User: The target is the transcriptional repressor NrdR, from Bacteria candidate phyla.

Target sequence: MKCPFCCNEETKVVDKRDNKEDSSIRRRRECLKCNKRFTTYERIEKADLSIEKKDGSLERFDTEKILKGIKKAVDDEKIPEEEIEEFIEEVERYVFNKDDIVKSEEIGLMVLDWLKTKDSLAYIRFASVYKDFKNLDEIVDEIKDIQKI

Starting minibinder: SKAEYFSIKLLRELIAILESIRNILPNYKDLMDFFGYKDPEKDAKRYQRAHDDLIAMAKSFLEEKIANQ

Structure prediction before any mutation:
Amino acid sequence: MKCPFCCNEETKVVDKRDNKEDSSIRRRRECLKCNKRFTTYERIEKADLSIEKKDGSLERFDTEKILKGIKKAVDDEKIPEEEIEEFIEEVERYVFNKDDIVKSEEIGLMVLDWLKTKDSLAYIRFASVYKDFKNLDEIVDEIKDIQKI
Amino acid sequence: SKAEYFSIKLLRELIAILESIRNILPNYKDLMDFFGYKDPEKDAKRYQRAHDDLIAMAKSFLEEKIANQ
């Protein structure tokens, strides 16, 4: 690791801590030439993943779109942003570990299942878009399904 | 979807839910894009119109139930 102060390439690690919040490794390093200390973070590079849309087209997997969608379905502050971020990380792991291309429908179902446990109104709002409700009976069936949980 | 199948309590709950959804529908473009809708802006507008029809239907059923109470 190149020292950011004097460009010497010889450094040593003096402290290491795992940061579980963002799945990174924090390392405190000391330059062997100038003795100054600096911190580095090591993260797994996210693969350039694609998803298959309903029309068969491929799009780059983009968690910002998922995050924006969830935030618009949820009333302000009802679900802490940290819990939304934890769920987004779960979706990333699912897509990363999948052997085949992931369909957008699979992710939509993951969001619905998660919202069902977090915010029933947000669940219905999200489901109304995902399932394209056409009549009151479909909405009633969705409410009854929530109440069984 | 006939009024006789819905209680007054359920209709009031449905109307409250539908109006809550109505307030956020214009913001659903990113979510519709994510689900693979080909024209998210046009599809969001289509959904808004259909949603307004559902609200009107639920309110009409409620009026009918109250009148027959």

Advisor: All structures and outcomes here are computed, with each verdict resting on a predicted interface score instead of an experiment.

User: What does S1K do to the starting design?

Advisor: Predicted binding is essentially unchanged. Ser1, at the binder's N-terminal tip, has no consistent partner, whereas lysine lies against target Asp137. That contact brings no clear benefit, so the starting design remains the reference.

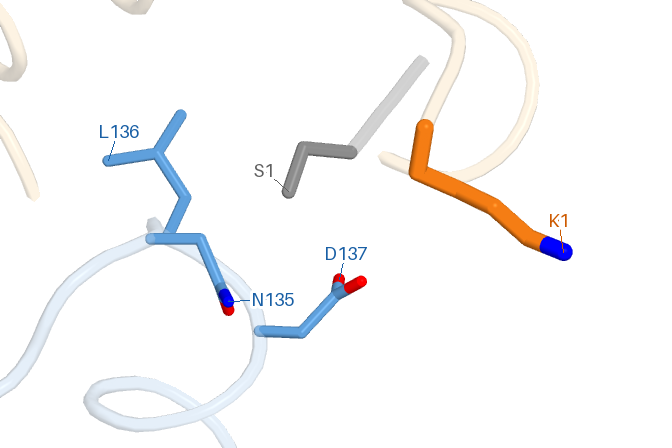
S1K, with the old side chain in gray, the new one in orange, and target Asn135, Leu136 and Asp137 in blue. Throughout, dashed lines are the polar contacts of just the one model drawn; the description keeps to bonds found in a majority of the models.

User: How about L25A/F35L, in the first helix?

Advisor: The pair ties with the reference by the score and is not kept. Alanine gives up binder Leu25's glancing contact with target Val129. Binder Phe35 rests on target Gly108, Phe126, Val129 and Tyr130; leucine retains the aromatic partners and adds a backbone hydrogen bond to target Ser104. Some polar links disappear elsewhere, including binder Ser20's to target Arg125, without an evident net cost.

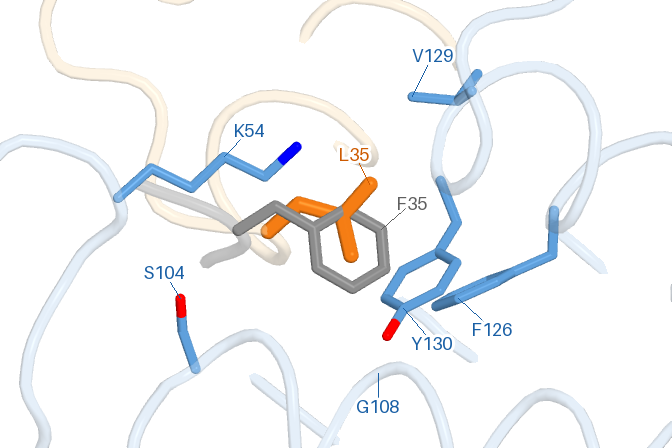
F35L among target Ser104, Gly108, Phe126, Val129 and Tyr130.

User: What happens with Y28L/L54F?

Advisor: This candidate outperforms the reference in silico and takes its place. In the binder's first helix, Leu28 keeps tyrosine's contact with target Val129 but lets go of Ala73 and Arg125. In the second, Phe54 holds target Asn135 and Leu136 as leucine does, and also reaches Lys134 and Ile139. The larger ring may cover that patch more fully, but the mutations arrive together, so neither can take the credit alone.

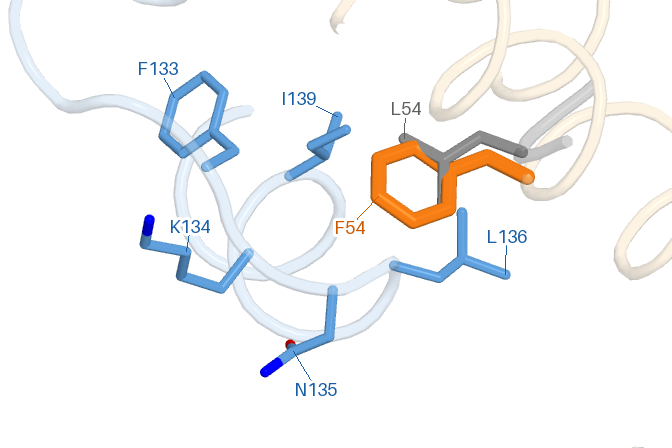
L54F beside target Phe133, Lys134, Asn135, Leu136 and Ile139.

User: And D33P on that background?

Advisor: It is predicted to destabilize the complex. Asp33, late in the binder's first helix, forms salt bridges with target Lys53 and Lys65, plus a backbone hydrogen bond to Lys53. Proline trades these for a backbone hydrogen bond to target Ser104. Losing the charge pairing probably hurts, and the rigid ring may also distort the helix. Aspartate stays.

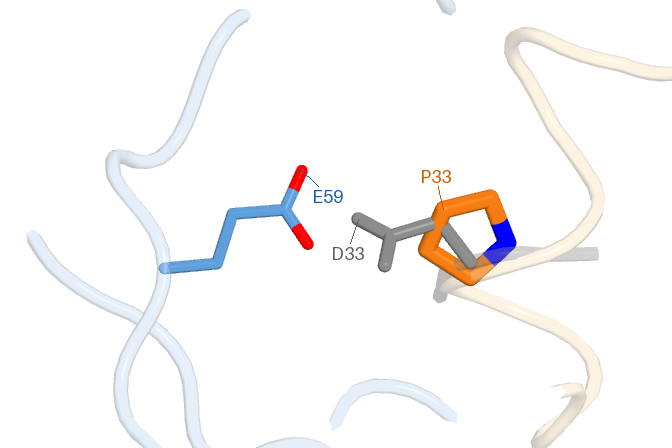
D33P near target Glu59, with the old binder superimposed on the new pose.

User: How does L18F fare?

Advisor: It is far inferior by the score and is dropped. Leu18, in the binder's first helix, nestles against target Leu136 and Ile139. With phenylalanine, the binder cannot be placed reliably, so its contacts are unknown. The ring may be too bulky for this spot, though that is only an inference.

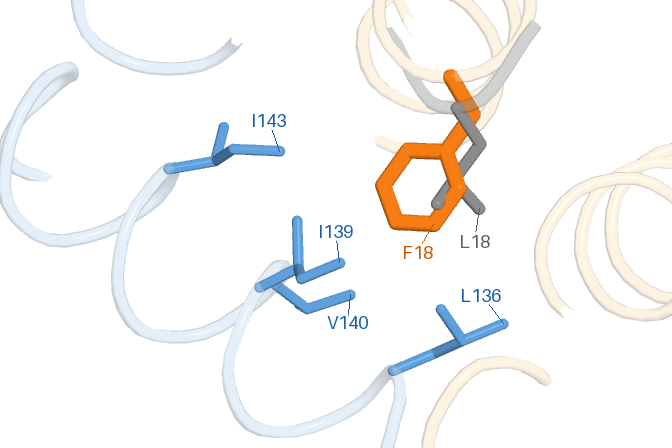
L18F with target Leu136, Ile139, Val140 and Ile143.

User: What comes of F34I?

Advisor: Predicted binding is reduced. Near the end of the binder's first helix, Phe34 sits among target Ile51, Lys65, Ile66, Ser104 and Ile107. Isoleucine reaches only Lys65 and Ile66. The shorter, branched side chain seems unable to fill this largely hydrophobic pocket, and the reference keeps its phenylalanine.

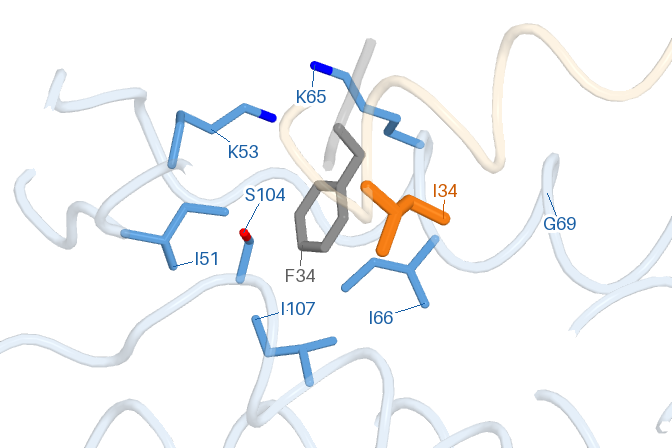
F34I among target Ile51, Lys65, Ile66, Ser104 and Ile107.

User: What about R46V, in the second helix?

Advisor: It underperforms in silico, so arginine is retained. Binder Arg46 lies near the like-charged target Lys134, and valine has no lasting target contact, which leaves the decline unexplained. Arg46 does form a salt bridge with target Asp132 in the starting design, so an attraction to that acid may contribute.

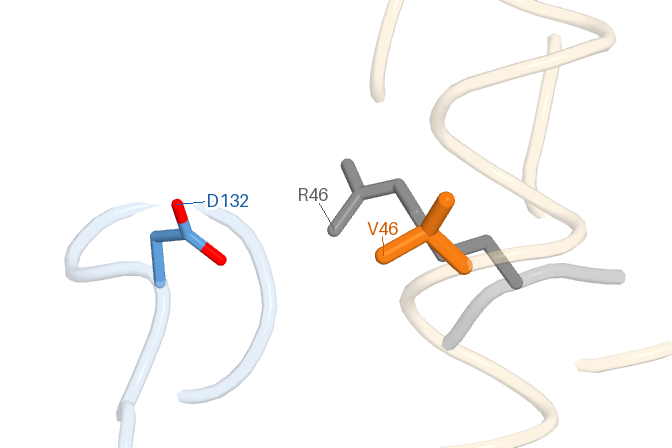
R46V next to target Asp132.

User: Where does F35G land?

Advisor: Predicted binding is sharply reduced, and the mutation is discarded. In the reference, binder Phe35 presses against target Ser104, Gly108, Phe126 and Tyr130, while glycine merely grazes target Lys54, Ser104 and Tyr130. Since leucine is tolerated in L25A/F35L, the likely need is hydrophobic bulk. Glycine's flexibility could also loosen the end of the helix.

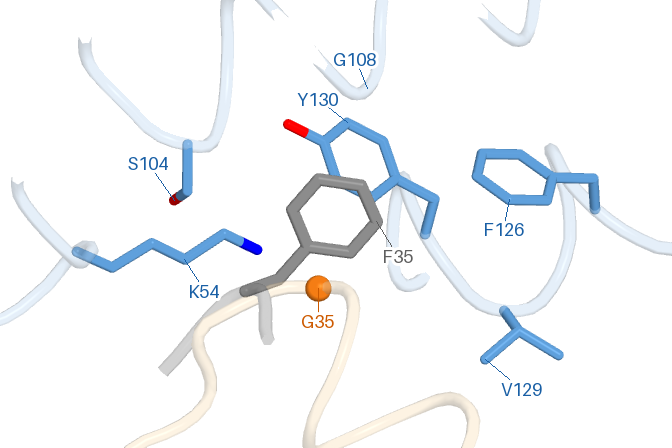
F35G with target Lys54, Ser104, Gly108, Phe126 and Tyr130.

User: And F54I?

Advisor: This candidate underperforms by a wide margin in silico. Isoleucine still meets target Lys134, Asn135 and Leu136, but misses Ile139, which binder Phe54 touches. The original leucine misses it too, suggesting that the ring's reach matters. Isoleucine's branching near the backbone may also suit the helix less well. Phe54 stays.

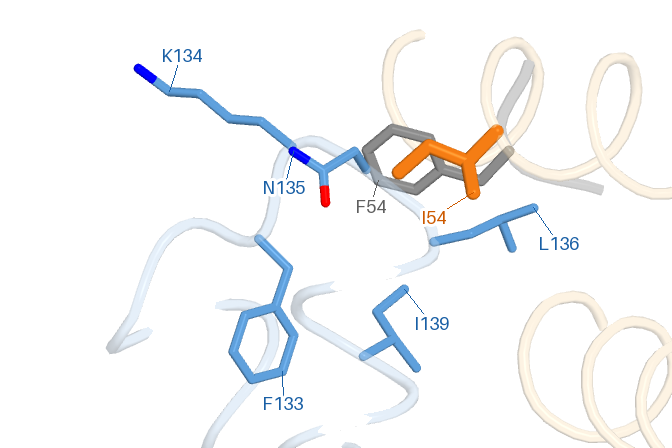
F54I alongside target Lys134, Asn135, Leu136 and Ile139.

User: What is the effect of S20D?

Advisor: It is predicted to stabilize the complex greatly. Ser20, in the binder's first helix, hydrogen-bonds to target Arg125. Aspartate turns this into a salt bridge and also leans on target Leu121. Giving the arginine a fully charged partner is the likely source of the gain. The reference is now S20D/Y28L/L54F.

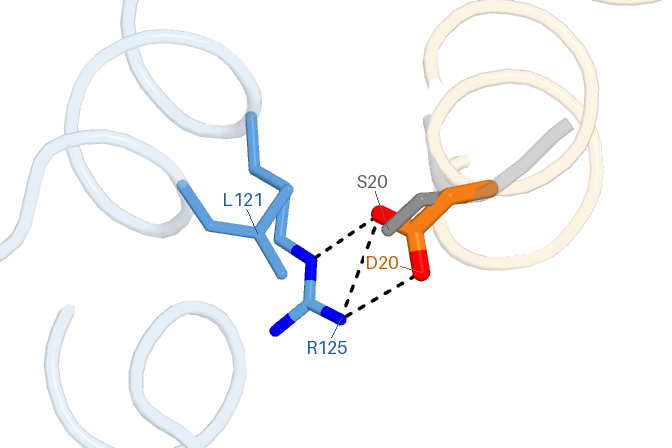
S20D beside target Leu121 and Arg125.

User: How does Y47M compare with that?

Advisor: It is superior by the score and joins the reference. Tyr47, in the binder's second helix, both touches and hydrogen-bonds to target Asp132; methionine keeps only the packing. Elsewhere, binder Phe34 gains a backbone hydrogen bond to target Lys53, and binder Tyr37 gains a hydrogen bond to target Lys54 and contact with Asp132. The slimmer, flexible side chain may let these residues settle against the target.

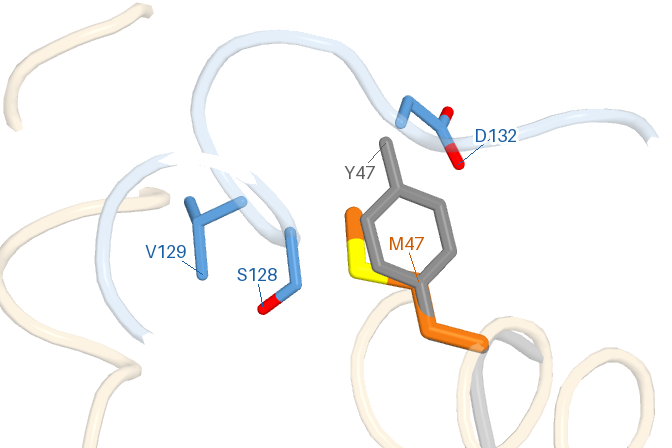
Y47M near target Ser128, Val129 and Asp132.

User: What does H51A do?

Advisor: It makes little difference to the score and is not adopted. His51, in the binder's second helix, only brushes target Ser128, Phe133 and Ile139, and alanine has no regular partner. The histidine apparently contributes little to the interface.

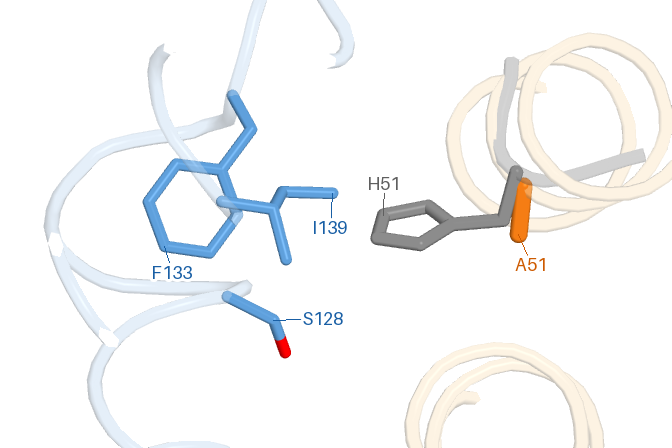
H51A with target Ser128, Phe133 and Ile139.

User: How does the pair I21F/L28V do?

Advisor: It is inferior by the score, so the reference stands. In the binder's first helix, Phe21 exchanges isoleucine's contact with target Ile124 for Arg125, Ser128 and Val129. Binder Val28 keeps target Val129 but loses Lys72 and Ala73, which leucine touches in the current reference. The binder's N-terminus also loses its hydrogen bonds to target Asp137. Either the shifted packing at 21 or the shorter reach at 28 could be responsible.

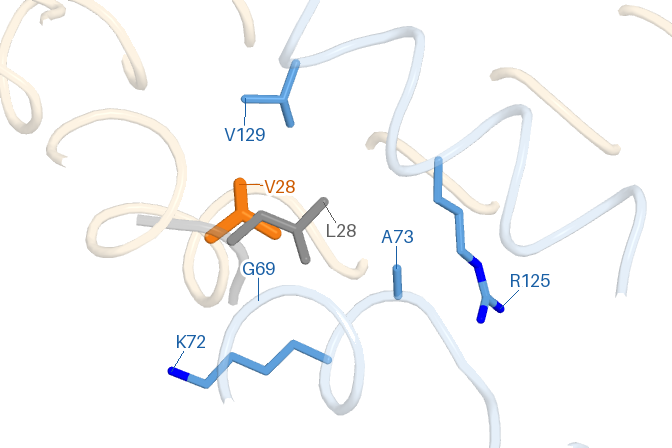
L28V among target Gly69, Lys72, Ala73, Arg125 and Val129.

User: And A67K?

Advisor: Predicted binding stays about the same, and alanine remains. The position is near the far end of the binder's second helix, where neither side chain engages the target, so the added charge has no obvious partner.

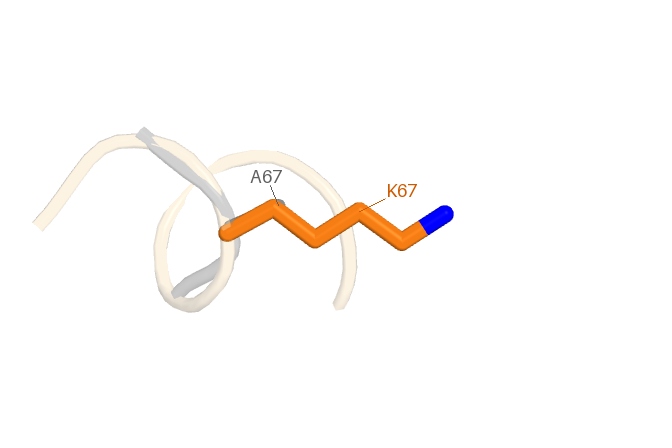
A67K, with no target residue near enough to be drawn.

User: What happens with L28Q?

Advisor: It performs on a par with the reference in silico. Binder Leu28 contacts target Lys72, Ala73 and Val129. Glutamine keeps Val129 and turns toward target Gly69, hydrogen-bonding to its backbone. The polar link may offset the lost packing, which suggests this site need not be strictly hydrophobic. Leucine is carried forward.

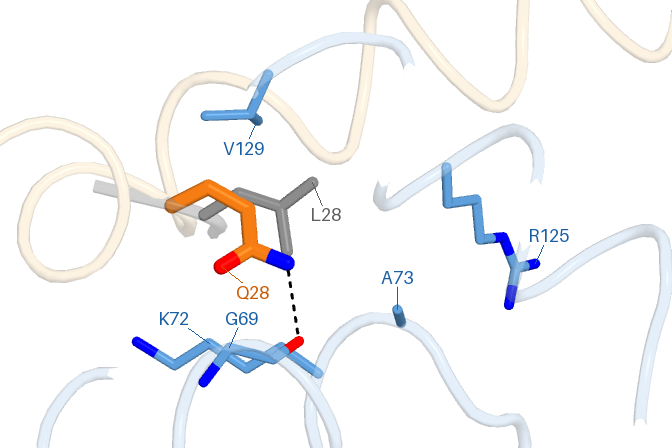
L28Q beside target Gly69, Lys72, Ala73 and Val129.

User: What about K2T, near the N-terminus?

Advisor: The score hardly moves, and the reference keeps lysine. Binder Lys2 lies along target Asp137 and Asp141 and forms a salt bridge with the latter. Threonine preserves only the backbone hydrogen bond to Asp137. A charge pair on a presumably mobile terminus may be worth little.

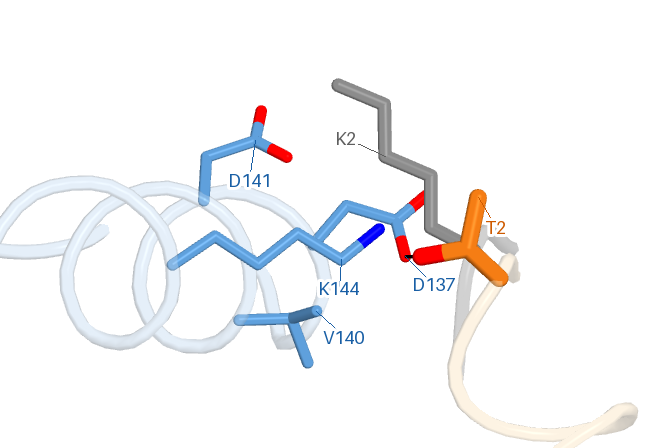
K2T near target Asp137, Val140, Asp141 and Lys144.

User: How does F35L fare by itself?

Advisor: Predicted binding is effectively unchanged. Binder Phe35 contacts target Ser104, Gly108, Phe126, Val129 and Tyr130, and shares a main-chain hydrogen bond with target Lys54. Leucine keeps the packing with Tyr130 and makes a backbone hydrogen bond to Ser104. Together with the glycine result, this suggests that a sizeable hydrophobic group matters more than an aromatic ring. With no gain, Phe35 stays.

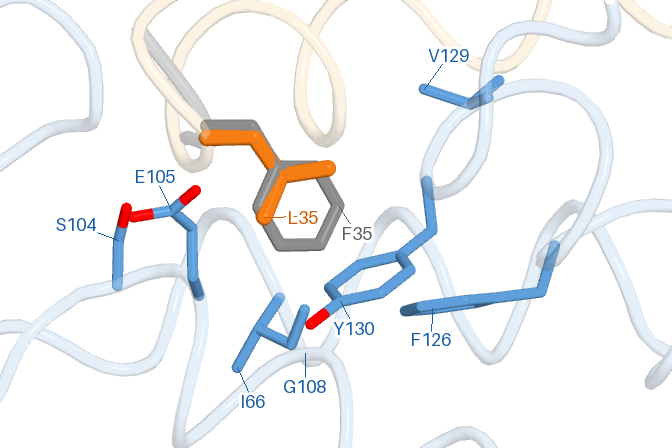
F35L with target Ile66, Ser104, Gly108, Phe126, Val129 and Tyr130.

User: What comes of H51Y?

Advisor: This candidate is level with the reference by the score and is set aside. Tyrosine settles against target Ile139, which histidine only skims, but binder Phe54 loses touch with target Phe133, and binder Met47 with target Asp132. These shifts may cancel. Neither a smaller nor a larger residue shows an advantage here.

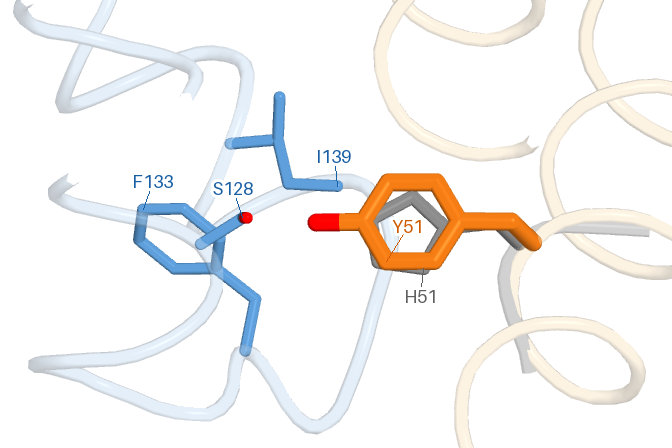
H51Y alongside target Ser128, Phe133 and Ile139.

User: And M57I?

Advisor: It is neutral in silico, leaving the reference as it is. From the binder's second helix, methionine and isoleucine both rest on target Leu136, and either hydrophobic side chain appears adequate to cover it.

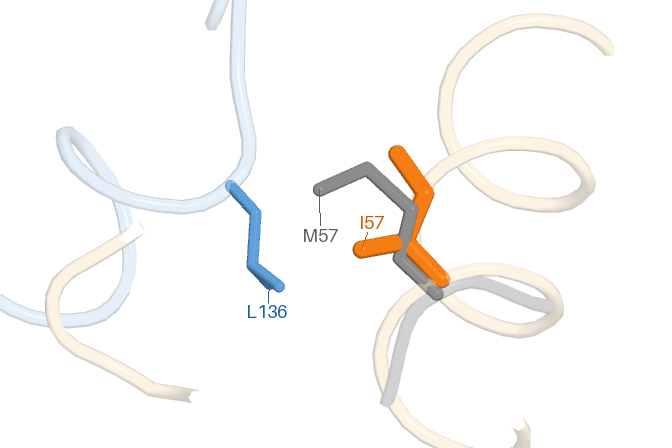
M57I next to target Leu136.

User: Which candidate is best overall?

Advisor: The one carrying S20D/Y28L/Y47M/L54F. It is far superior to the start by the score, and its interface is predicted with confidence.

Final sequence: SKAEYFSIKLLRELIAILEDIRNILPNLKDLMDFFGYKDPEKDAKRMQRAHDDFIAMAKSFLEEKIANQ

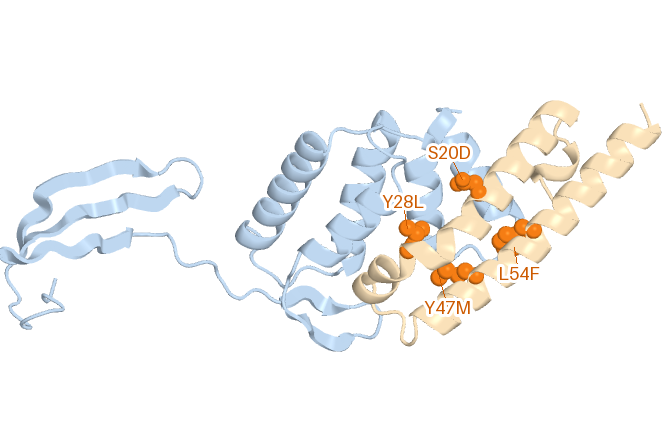
The whole final complex, with the target in pale blue, the binder in pale orange and the side chains that differ from the start as orange spheres.

User: What does this target want from a binder?

Advisor: The predictions favor well-fitted hydrophobic anchors supported by specific charges. Binder position 34 prefers phenylalanine in the pocket lined by target Ile51, Ile66 and Ile107. Position 35 needs bulk against target Tyr130, from phenylalanine or leucine. The patch around target Leu136 and Ile139 is best served by phenylalanine at binder position 54 and leucine at 18.

Among charges, they favor binder Asp20 opposite target Arg125 and binder Asp33 by target Lys53 and Lys65. Near target Asp132, they favor keeping binder Arg46 and using methionine over tyrosine at 47. Binder position 28 accepts leucine or glutamine, while 1, 2, 51, 57 and 67 tolerate the substitutions tried.

The mutations to avoid most, by these predictions, are L18F, F35G and F54I, followed by D33P, F34I, R46V and the combination I21F/L28V.